The target is a Vgr related protein from Sphingomonas.

Target sequence: MNTSTSTSVGTAKGTRRKLTEGEKRLARSVYRDSINLDAVEVRRKKWAFFQPRHVAMAPSGHIHLHPDSPLWTEDFSHGGLGTRGLFIHELCHVWQTQRGVYLPLARHPFCRYSYTIKPGWRFQQYGLEQQAEIVRHAYLLREGYTVPGAPSLGLYDSILSVFR

Starting binder sequence: NKEKRKKRRALLSFLYSLMEKFFGVRARFDPDEETTEEEDLEDIRSALLFLFPMSLFYFFVFYFPRRR

In silico complex, binder last:
Amino acid sequence: MNTSTSTSVGTAKGTRRKLTEGEKRLARSVYRDSINLDAVEVRRKKWAFFQPRHVAMAPSGHIHLHPDSPLWTEDFSHGGLGTRGLFIHELCHVWQTQRGVYLPLARHPFCRYSYTIKPGWRFQQYGLEQQAEIVRHAYLLREGYTVPGAPSLGLYDSILSVFR
Amino acid sequence: NKEKRKKRRALLSFLYSLMEKFFGVRARFDPDEETTEEEDLEDIRSALLFLFPMSLFYFFVFYFPRRR
């Protein structure tokens, strides 16, 4: 792992990098062994021509950011809560892809990411965006931050057993 | 000027909220981000292109009822 943001050579626009060791540790703290992290790239290029600068997308098993995105970072794990939460959200889409979901076709119009925890529901019964938000919200709660309207972290623990 | 910049940033925030609501993407938009007019306009165009092709597709789906 290269910790060398001190080398001053980052990921050039239009190119890609692998996950850092910090990013892998963060990912494992949430997803355990559910994601083949060595296969994941963070790409400093748009996935589609219409991807705006403020939107990250992960429809192909890799995280794509606009080359000029203010969200670009050489290590998401060193960022603030919003940055780390974004990374966790996008990794859920990586997980979905690695399990065989073809997100460009499986995602349909009016996909919701708002959700209500329903007792007895398993993780994969929620919509694809809801799954990513459930994991992000559980991560935020674990870090001691408030998620408006969210139930206690204990309710998330049973849902997130999918990653254990 | 400041008023025009405020209007552009508000429009962009609104477009991103539509993208989040209807297409399930997550945007991280800082309304206080230091930007030029050209950057704001480019972001607005990208957001409209995101919404416009998808909106046309869904308009035809709703106008000519089809099940998904």

All structures and mutational effects described here come from computation, and none has been measured in an experiment.

The D43N mutant is predicted to be far less able to bind than the starting design, which serves as the first reference. D43, in the binder's second helix, lies against the target's R53 and forms a salt bridge with it. Asparagine keeps the size but removes the negative charge, and no reliable bound structure emerges. The charge pairing therefore seems important for holding the binder in place.

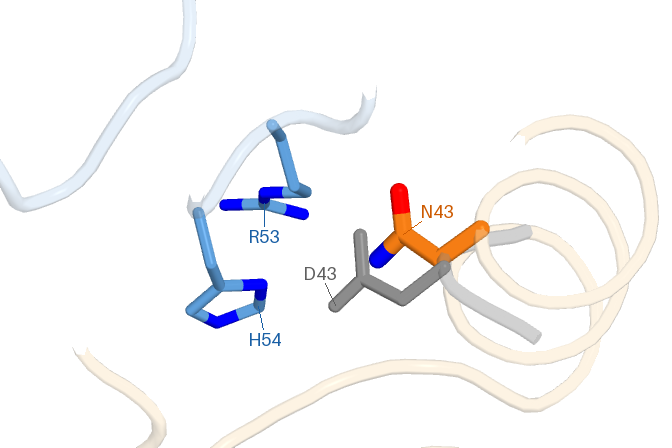
D43N beside target R53 and H54, with the old side chain in gray, the new one in orange and target residues in blue. In every panel, a dashed line is a polar contact in that particular model; only those that persist from model to model count as bonds in the text.

Against the reference, F57Y is predicted to leave binding about unchanged. Neither ring at this second-helix position makes a lasting contact with the target, so the added hydroxyl apparently has nothing to engage. F57 stays.

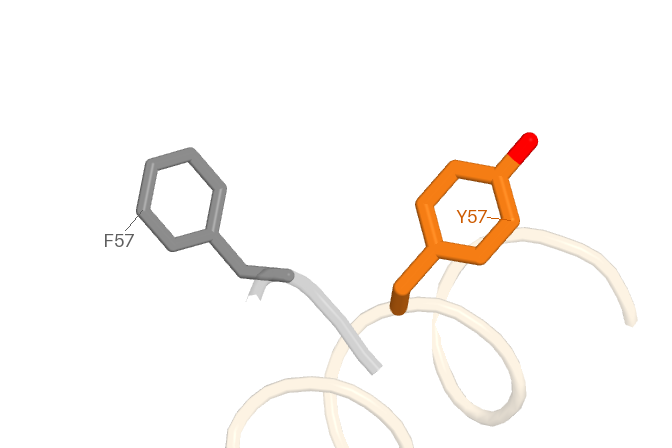
F57Y, with the old binder overlaid on the new pose and no target residue near enough to draw.

For Y58F, the model expects binding to hold. Y58, the next residue along, has no consistent partner, whereas phenylalanine settles against the target's P109 and F110. A nonpolar ring suits those neighbors, but the new contact brings no clear advantage and the mutation is not kept.

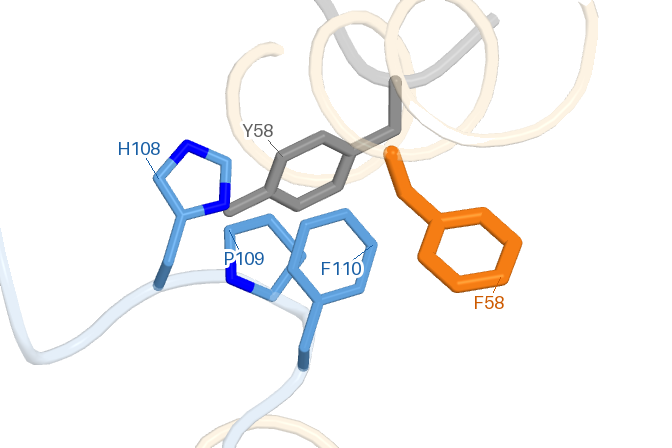
Y58F with target H108, P109 and F110.

The R28L mutant is thought to be better able to bind. R28, in the loop between the binder's helices, makes a backbone-to-backbone hydrogen bond with target H54 and rests against target L71, G82 and L86. Leucine keeps the bond and the contacts with L71 and G82, though it no longer reaches L86. This largely nonpolar patch probably accepts a hydrocarbon side chain more readily than a charged one. R28L becomes the reference.

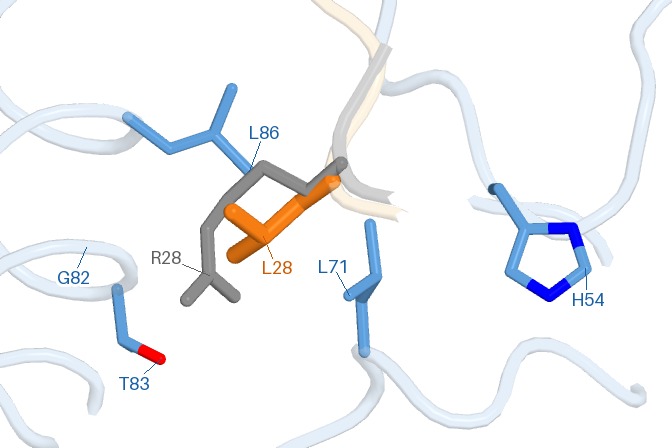
R28L with target H54, L71, G82, T83 and L86.

Tried on this new reference, F57Y is again predicted to make little difference. This time the tyrosine forms a hydrogen bond to the backbone of target P104, where phenylalanine had no stable contact. Binder F23 also gains a backbone hydrogen bond to target R107 while losing touch with target P109. New hydrogen bonds need not yield a net gain, and F57 is retained.

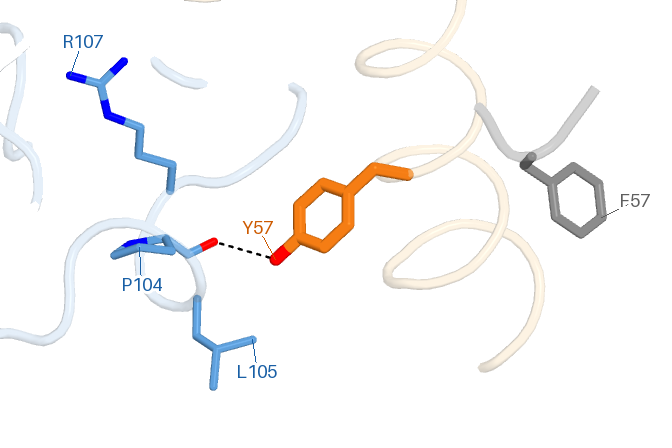
F57Y with target P104, L105 and R107, the old binder overlaid on the new pose.

For R26H+D43E, the model expects binding to fall sharply. In the reference, binder loop residue R26 leans on target L86 and H89 and sits near the similarly charged target R136, while D43 pairs with target R53. The mutant cannot be placed on the target with confidence. Histidine shortens one side chain and largely removes its charge, while glutamate lengthens the other and may misalign the salt bridge. Either could be responsible, so the pair is dropped without a verdict on each.

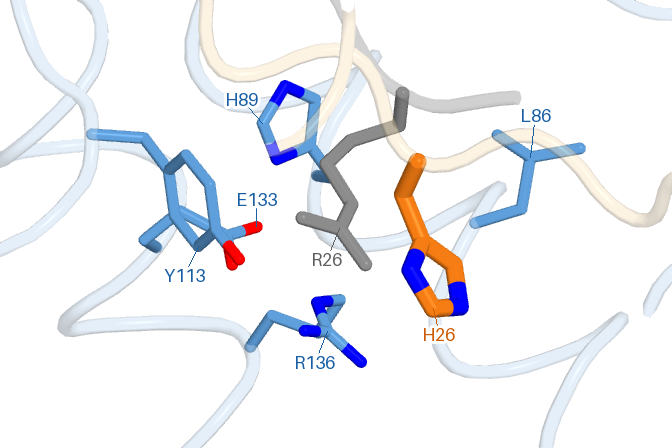
R26H with target L86, H89, Y113, E133 and R136.

The Y16N mutant is expected to be much less able to bind. From the binder's first helix, Y16 lies across target P52, H54 and V55 and forms a hydrogen bond with H54. With asparagine, the model finds no dependable binding arrangement. A short amide can make hydrogen bonds, but it probably lacks the reach and broad surface needed to cover this target loop.

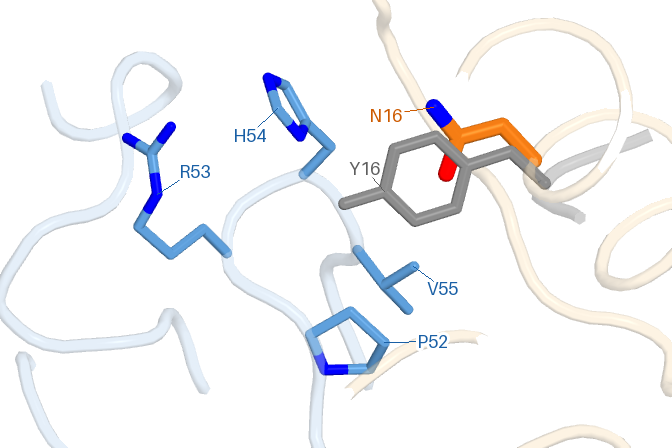
Y16N with target P52, R53, H54 and V55.

Against the reference, F22I is predicted to give an essentially unchanged binder. F22, late in the first helix, contacts target F110 and shares a backbone hydrogen bond with it. Isoleucine keeps the nonpolar contact without the bond, suggesting that neither the ring nor that bond is essential. F22 stays.

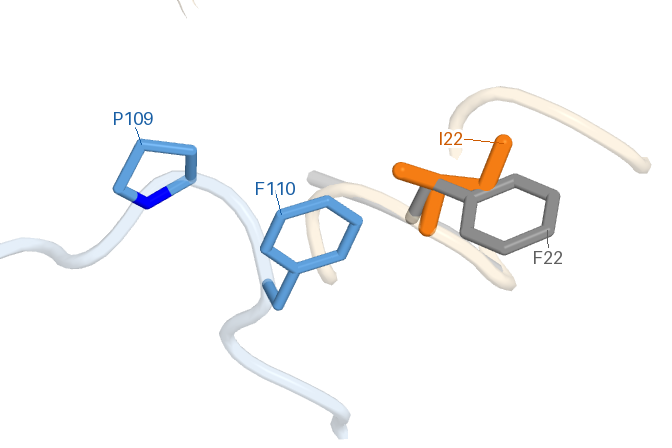
F22I with target P109 and F110.

For E20F+F22V, the model expects binding to remain about level. In the first helix, F20 rests on target Y113 as E20 did, and V22 preserves both the contact and the backbone bond with target F110. Binder R26 shifts from target H89 to R136, and binder A27 comes against target H54. Both mutated sites appear tolerant, although opposing effects could cancel. The reference stands.

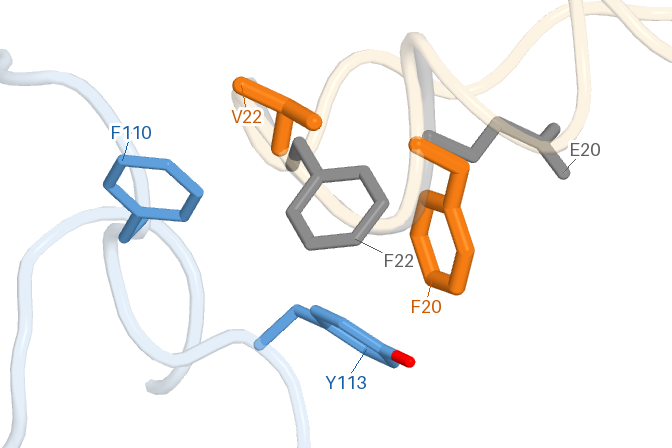
E20F+F22V with target F110 and Y113.

The G24M mutant is thought to be less able to bind. G24, at the start of the binder's loop, only grazes target H89, R107, C111, Y113 and E129. Methionine reaches target L128 and E129, yet the added contact does not pay off. Glycine may be needed because space is tight, or because it permits a backbone turn that other residues resist.

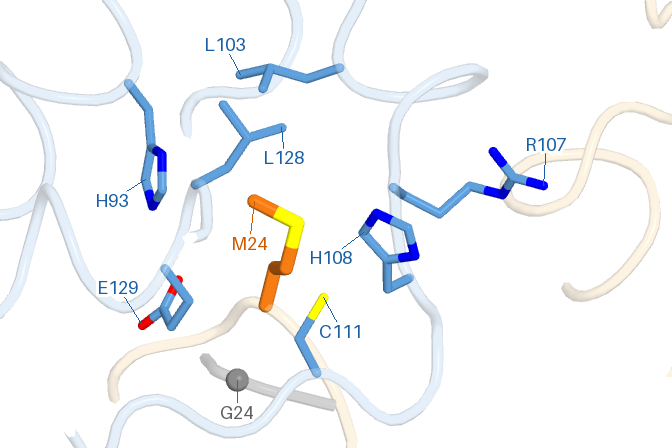
G24M among target H93, L103, R107, H108, C111, L128 and E129.

Against the reference, L28P is predicted to make a poorer binder. Proline still touches target L71, but the contact with G82 and the backbone bond with H54 disappear. Proline has no backbone NH to donate and restricts the loop's shape, which plausibly explains this. The disturbance also spreads, as binder Y16, F29 and E33 lose their packing against target P52, H54 and P70, respectively. L28 stays.

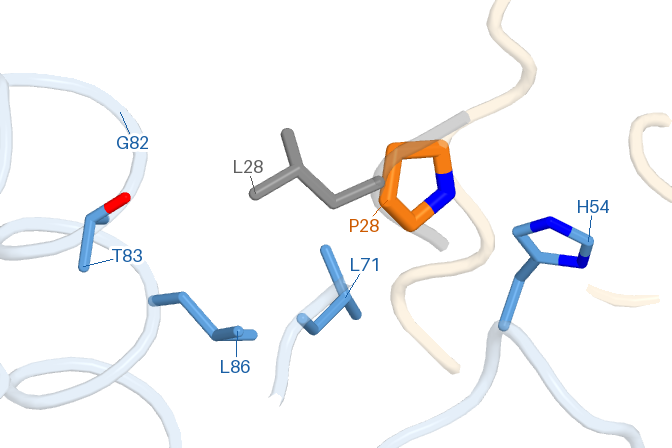
L28P with target H54, L71, G82, T83 and L86.

For L28K+F29N, the model expects a steep drop in binding. The mutant has no trustworthy bound structure. Lysine puts a charge where leucine met target L71 and G82, and asparagine removes the neighboring loop ring that lay against target H54. Losing nonpolar surface is a likely cause. However, the starting design binds in the model with arginine at position 28, so positive charge there is unlikely to be the whole explanation.

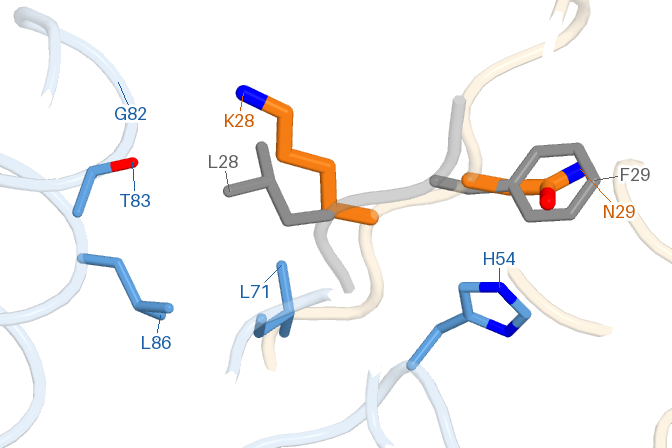
L28K+F29N with target H54, L71, G82, T83 and L86.

The L28Y+P53F mutant is predicted to be better able to bind. Y28 maintains the backbone bond with target H54 and the contact with L71, and trades G82 for L86. In the binder's second helix, P53 had no regular partner, whereas F53 lies against the target's aromatic F49 and F50. Binder F57 also gains contact with target L105, while binder F23 leaves target P109.

Both new rings meet hydrophobic surfaces, and removing proline may also steady the helix. Neither mutation is tested alone, so the credit belongs to the pair, which becomes the reference.

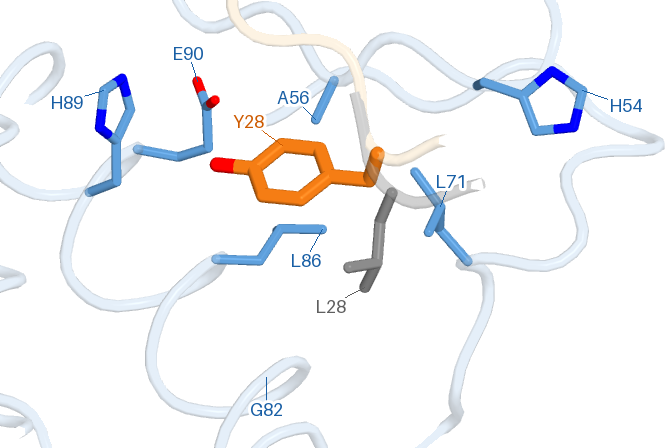
L28Y with target H54, A56, L71, G82, L86, H89 and E90.

Against this reference, A47W is predicted to make a much poorer binder. A47, in the second helix, just brushes target P52, while tryptophan presses against P52 and V55. Binder F22 loses its contact and backbone bond with target F110, F23 takes over that contact, and binder G24 gains a backbone bond with target C111. The rearrangement suggests that the bulky ring wedges into too small a space and displaces the binder. A47 stays.

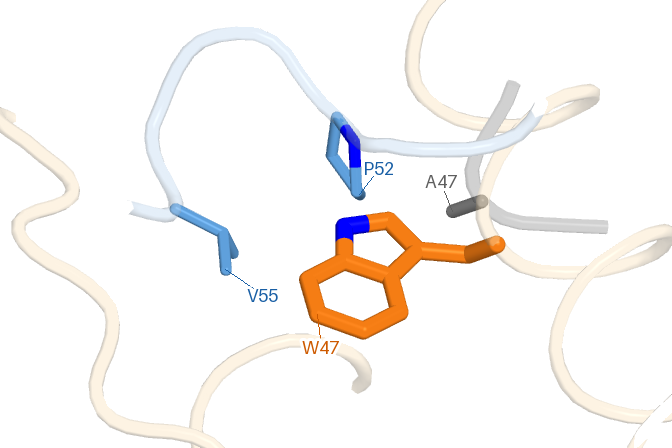
A47W with target P52 and V55.

For Y16L+A27I, the model expects binding to fall. Leucine still meets target H54 but gives up the tyrosine's hydrogen bond to it and the contact with target P52. In the loop, I27 only skims target H54 and V55, as alanine did. Binder L12 and D43 move against H54, binder E33 loses its hydrogen bond to H54, and binder R9 approaches the like charge of target R53. The result agrees with Y16N in pointing to the tyrosine's value, though A27I may contribute. Neither mutation is kept.

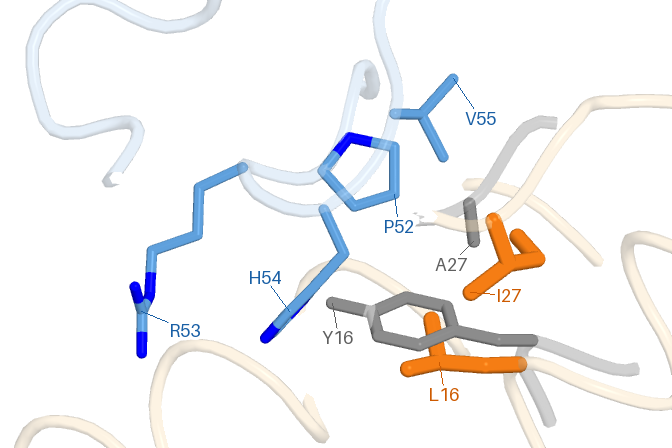
Y16L+A27I with target P52, R53, H54 and V55.

The E33W mutant is thought to be less able to bind. In the reference, binder loop residue E33 forms a salt bridge with target R53, hydrogen-bonds to H54 and touches P70. Tryptophan lies against H54 and P70 but makes neither polar interaction. Binder Y16 and F57 also lose contact with target P52 and L105, respectively. Extra ring surface seems a poor substitute for a well-placed carboxylate, and E33 stays.

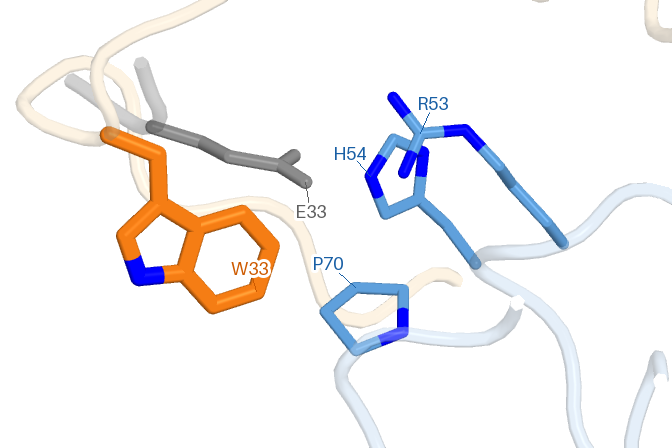
E33W with target R53, H54 and P70.

Against the reference, S46A is predicted to leave binding much as it is. Serine and alanine both fit against target P52 from the second helix, so the hydroxyl appears dispensable. With no clear gain, S46 is retained.

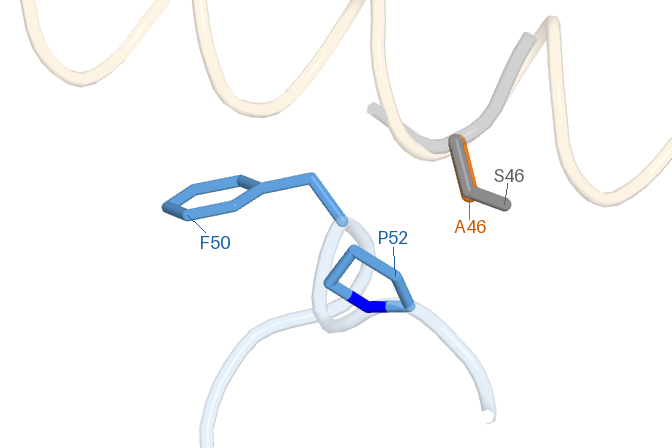
S46A with target F50 and P52.

For E39Q, the model expects binding to rise. E39, in the second helix, has only a glancing contact with target R53, whereas glutamine lies against it. Binder G24 and R26 gain backbone hydrogen bonds to target Y113, and binder R9 comes near R53 despite their shared charge. The contacts do not fully explain why removing an acid near an arginine helps. Perhaps D43 and E33 already satisfy that charge, letting a neutral amide sit closer. E39Q is carried forward.

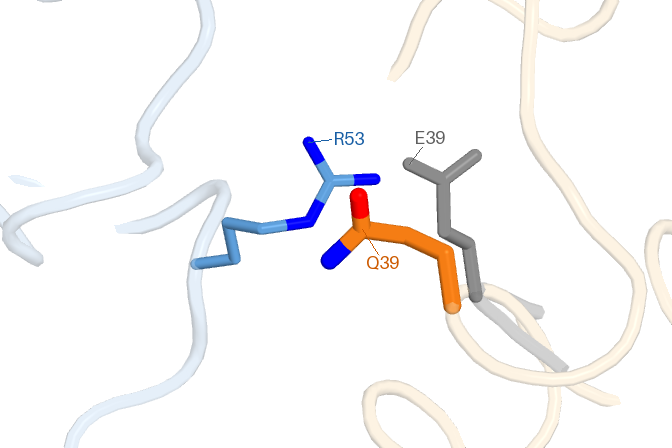
E39Q with target R53.

The best design overall combines R28Y, E39Q and P53F relative to the start. It has a confidently modelled interface and is predicted to bind far better than the starting design.

Final binder sequence: NKEKRKKRRALLSFLYSLMEKFFGVRAYFDPDEETTEEQDLEDIRSALLFLFFMSLFYFFVFYFPRRR

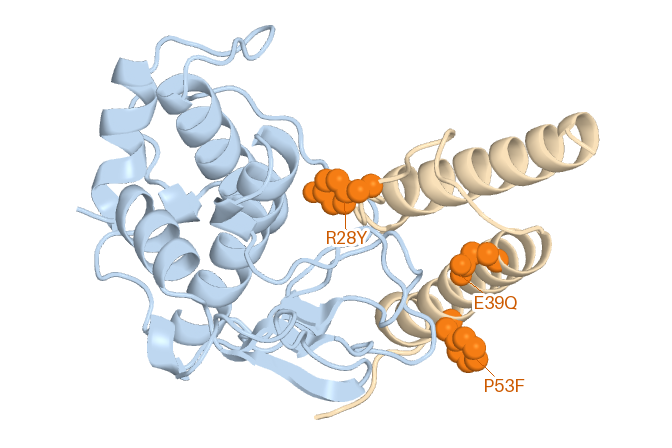
The final complex, with the target in pale blue, the binder in pale orange and the side chains that differ from the start as orange spheres.

The predictions favor a binder that closely grips the target loop from P52 to V55. Target R53 is best served by aspartate at binder position 43 and glutamate at 33, with neutral glutamine at 39. Target P52 and H54 favor tyrosine at binder position 16, which offers both a broad ring and a hydrogen bond. Binder position 28 does best with leucine or tyrosine against target L71 and a backbone able to bond with H54. An aromatic ring at binder position 53 suits target F49 and F50, although its benefit is seen only together with Y28.

The predictions argue against bulky replacements for binder G24 and A47, proline at 28, a short polar residue at 16, and removing the charge at 33 or 43. Binder R26 and F29 are prudent to keep, though each is changed only alongside another mutation. Binder positions 20, 22, 46, 57 and 58 tolerate the substitutions tried without a clear gain. Added contact alone is a poor guide: the favored designs cover the target's nonpolar patches while preserving the polar interactions around its R53 and H54.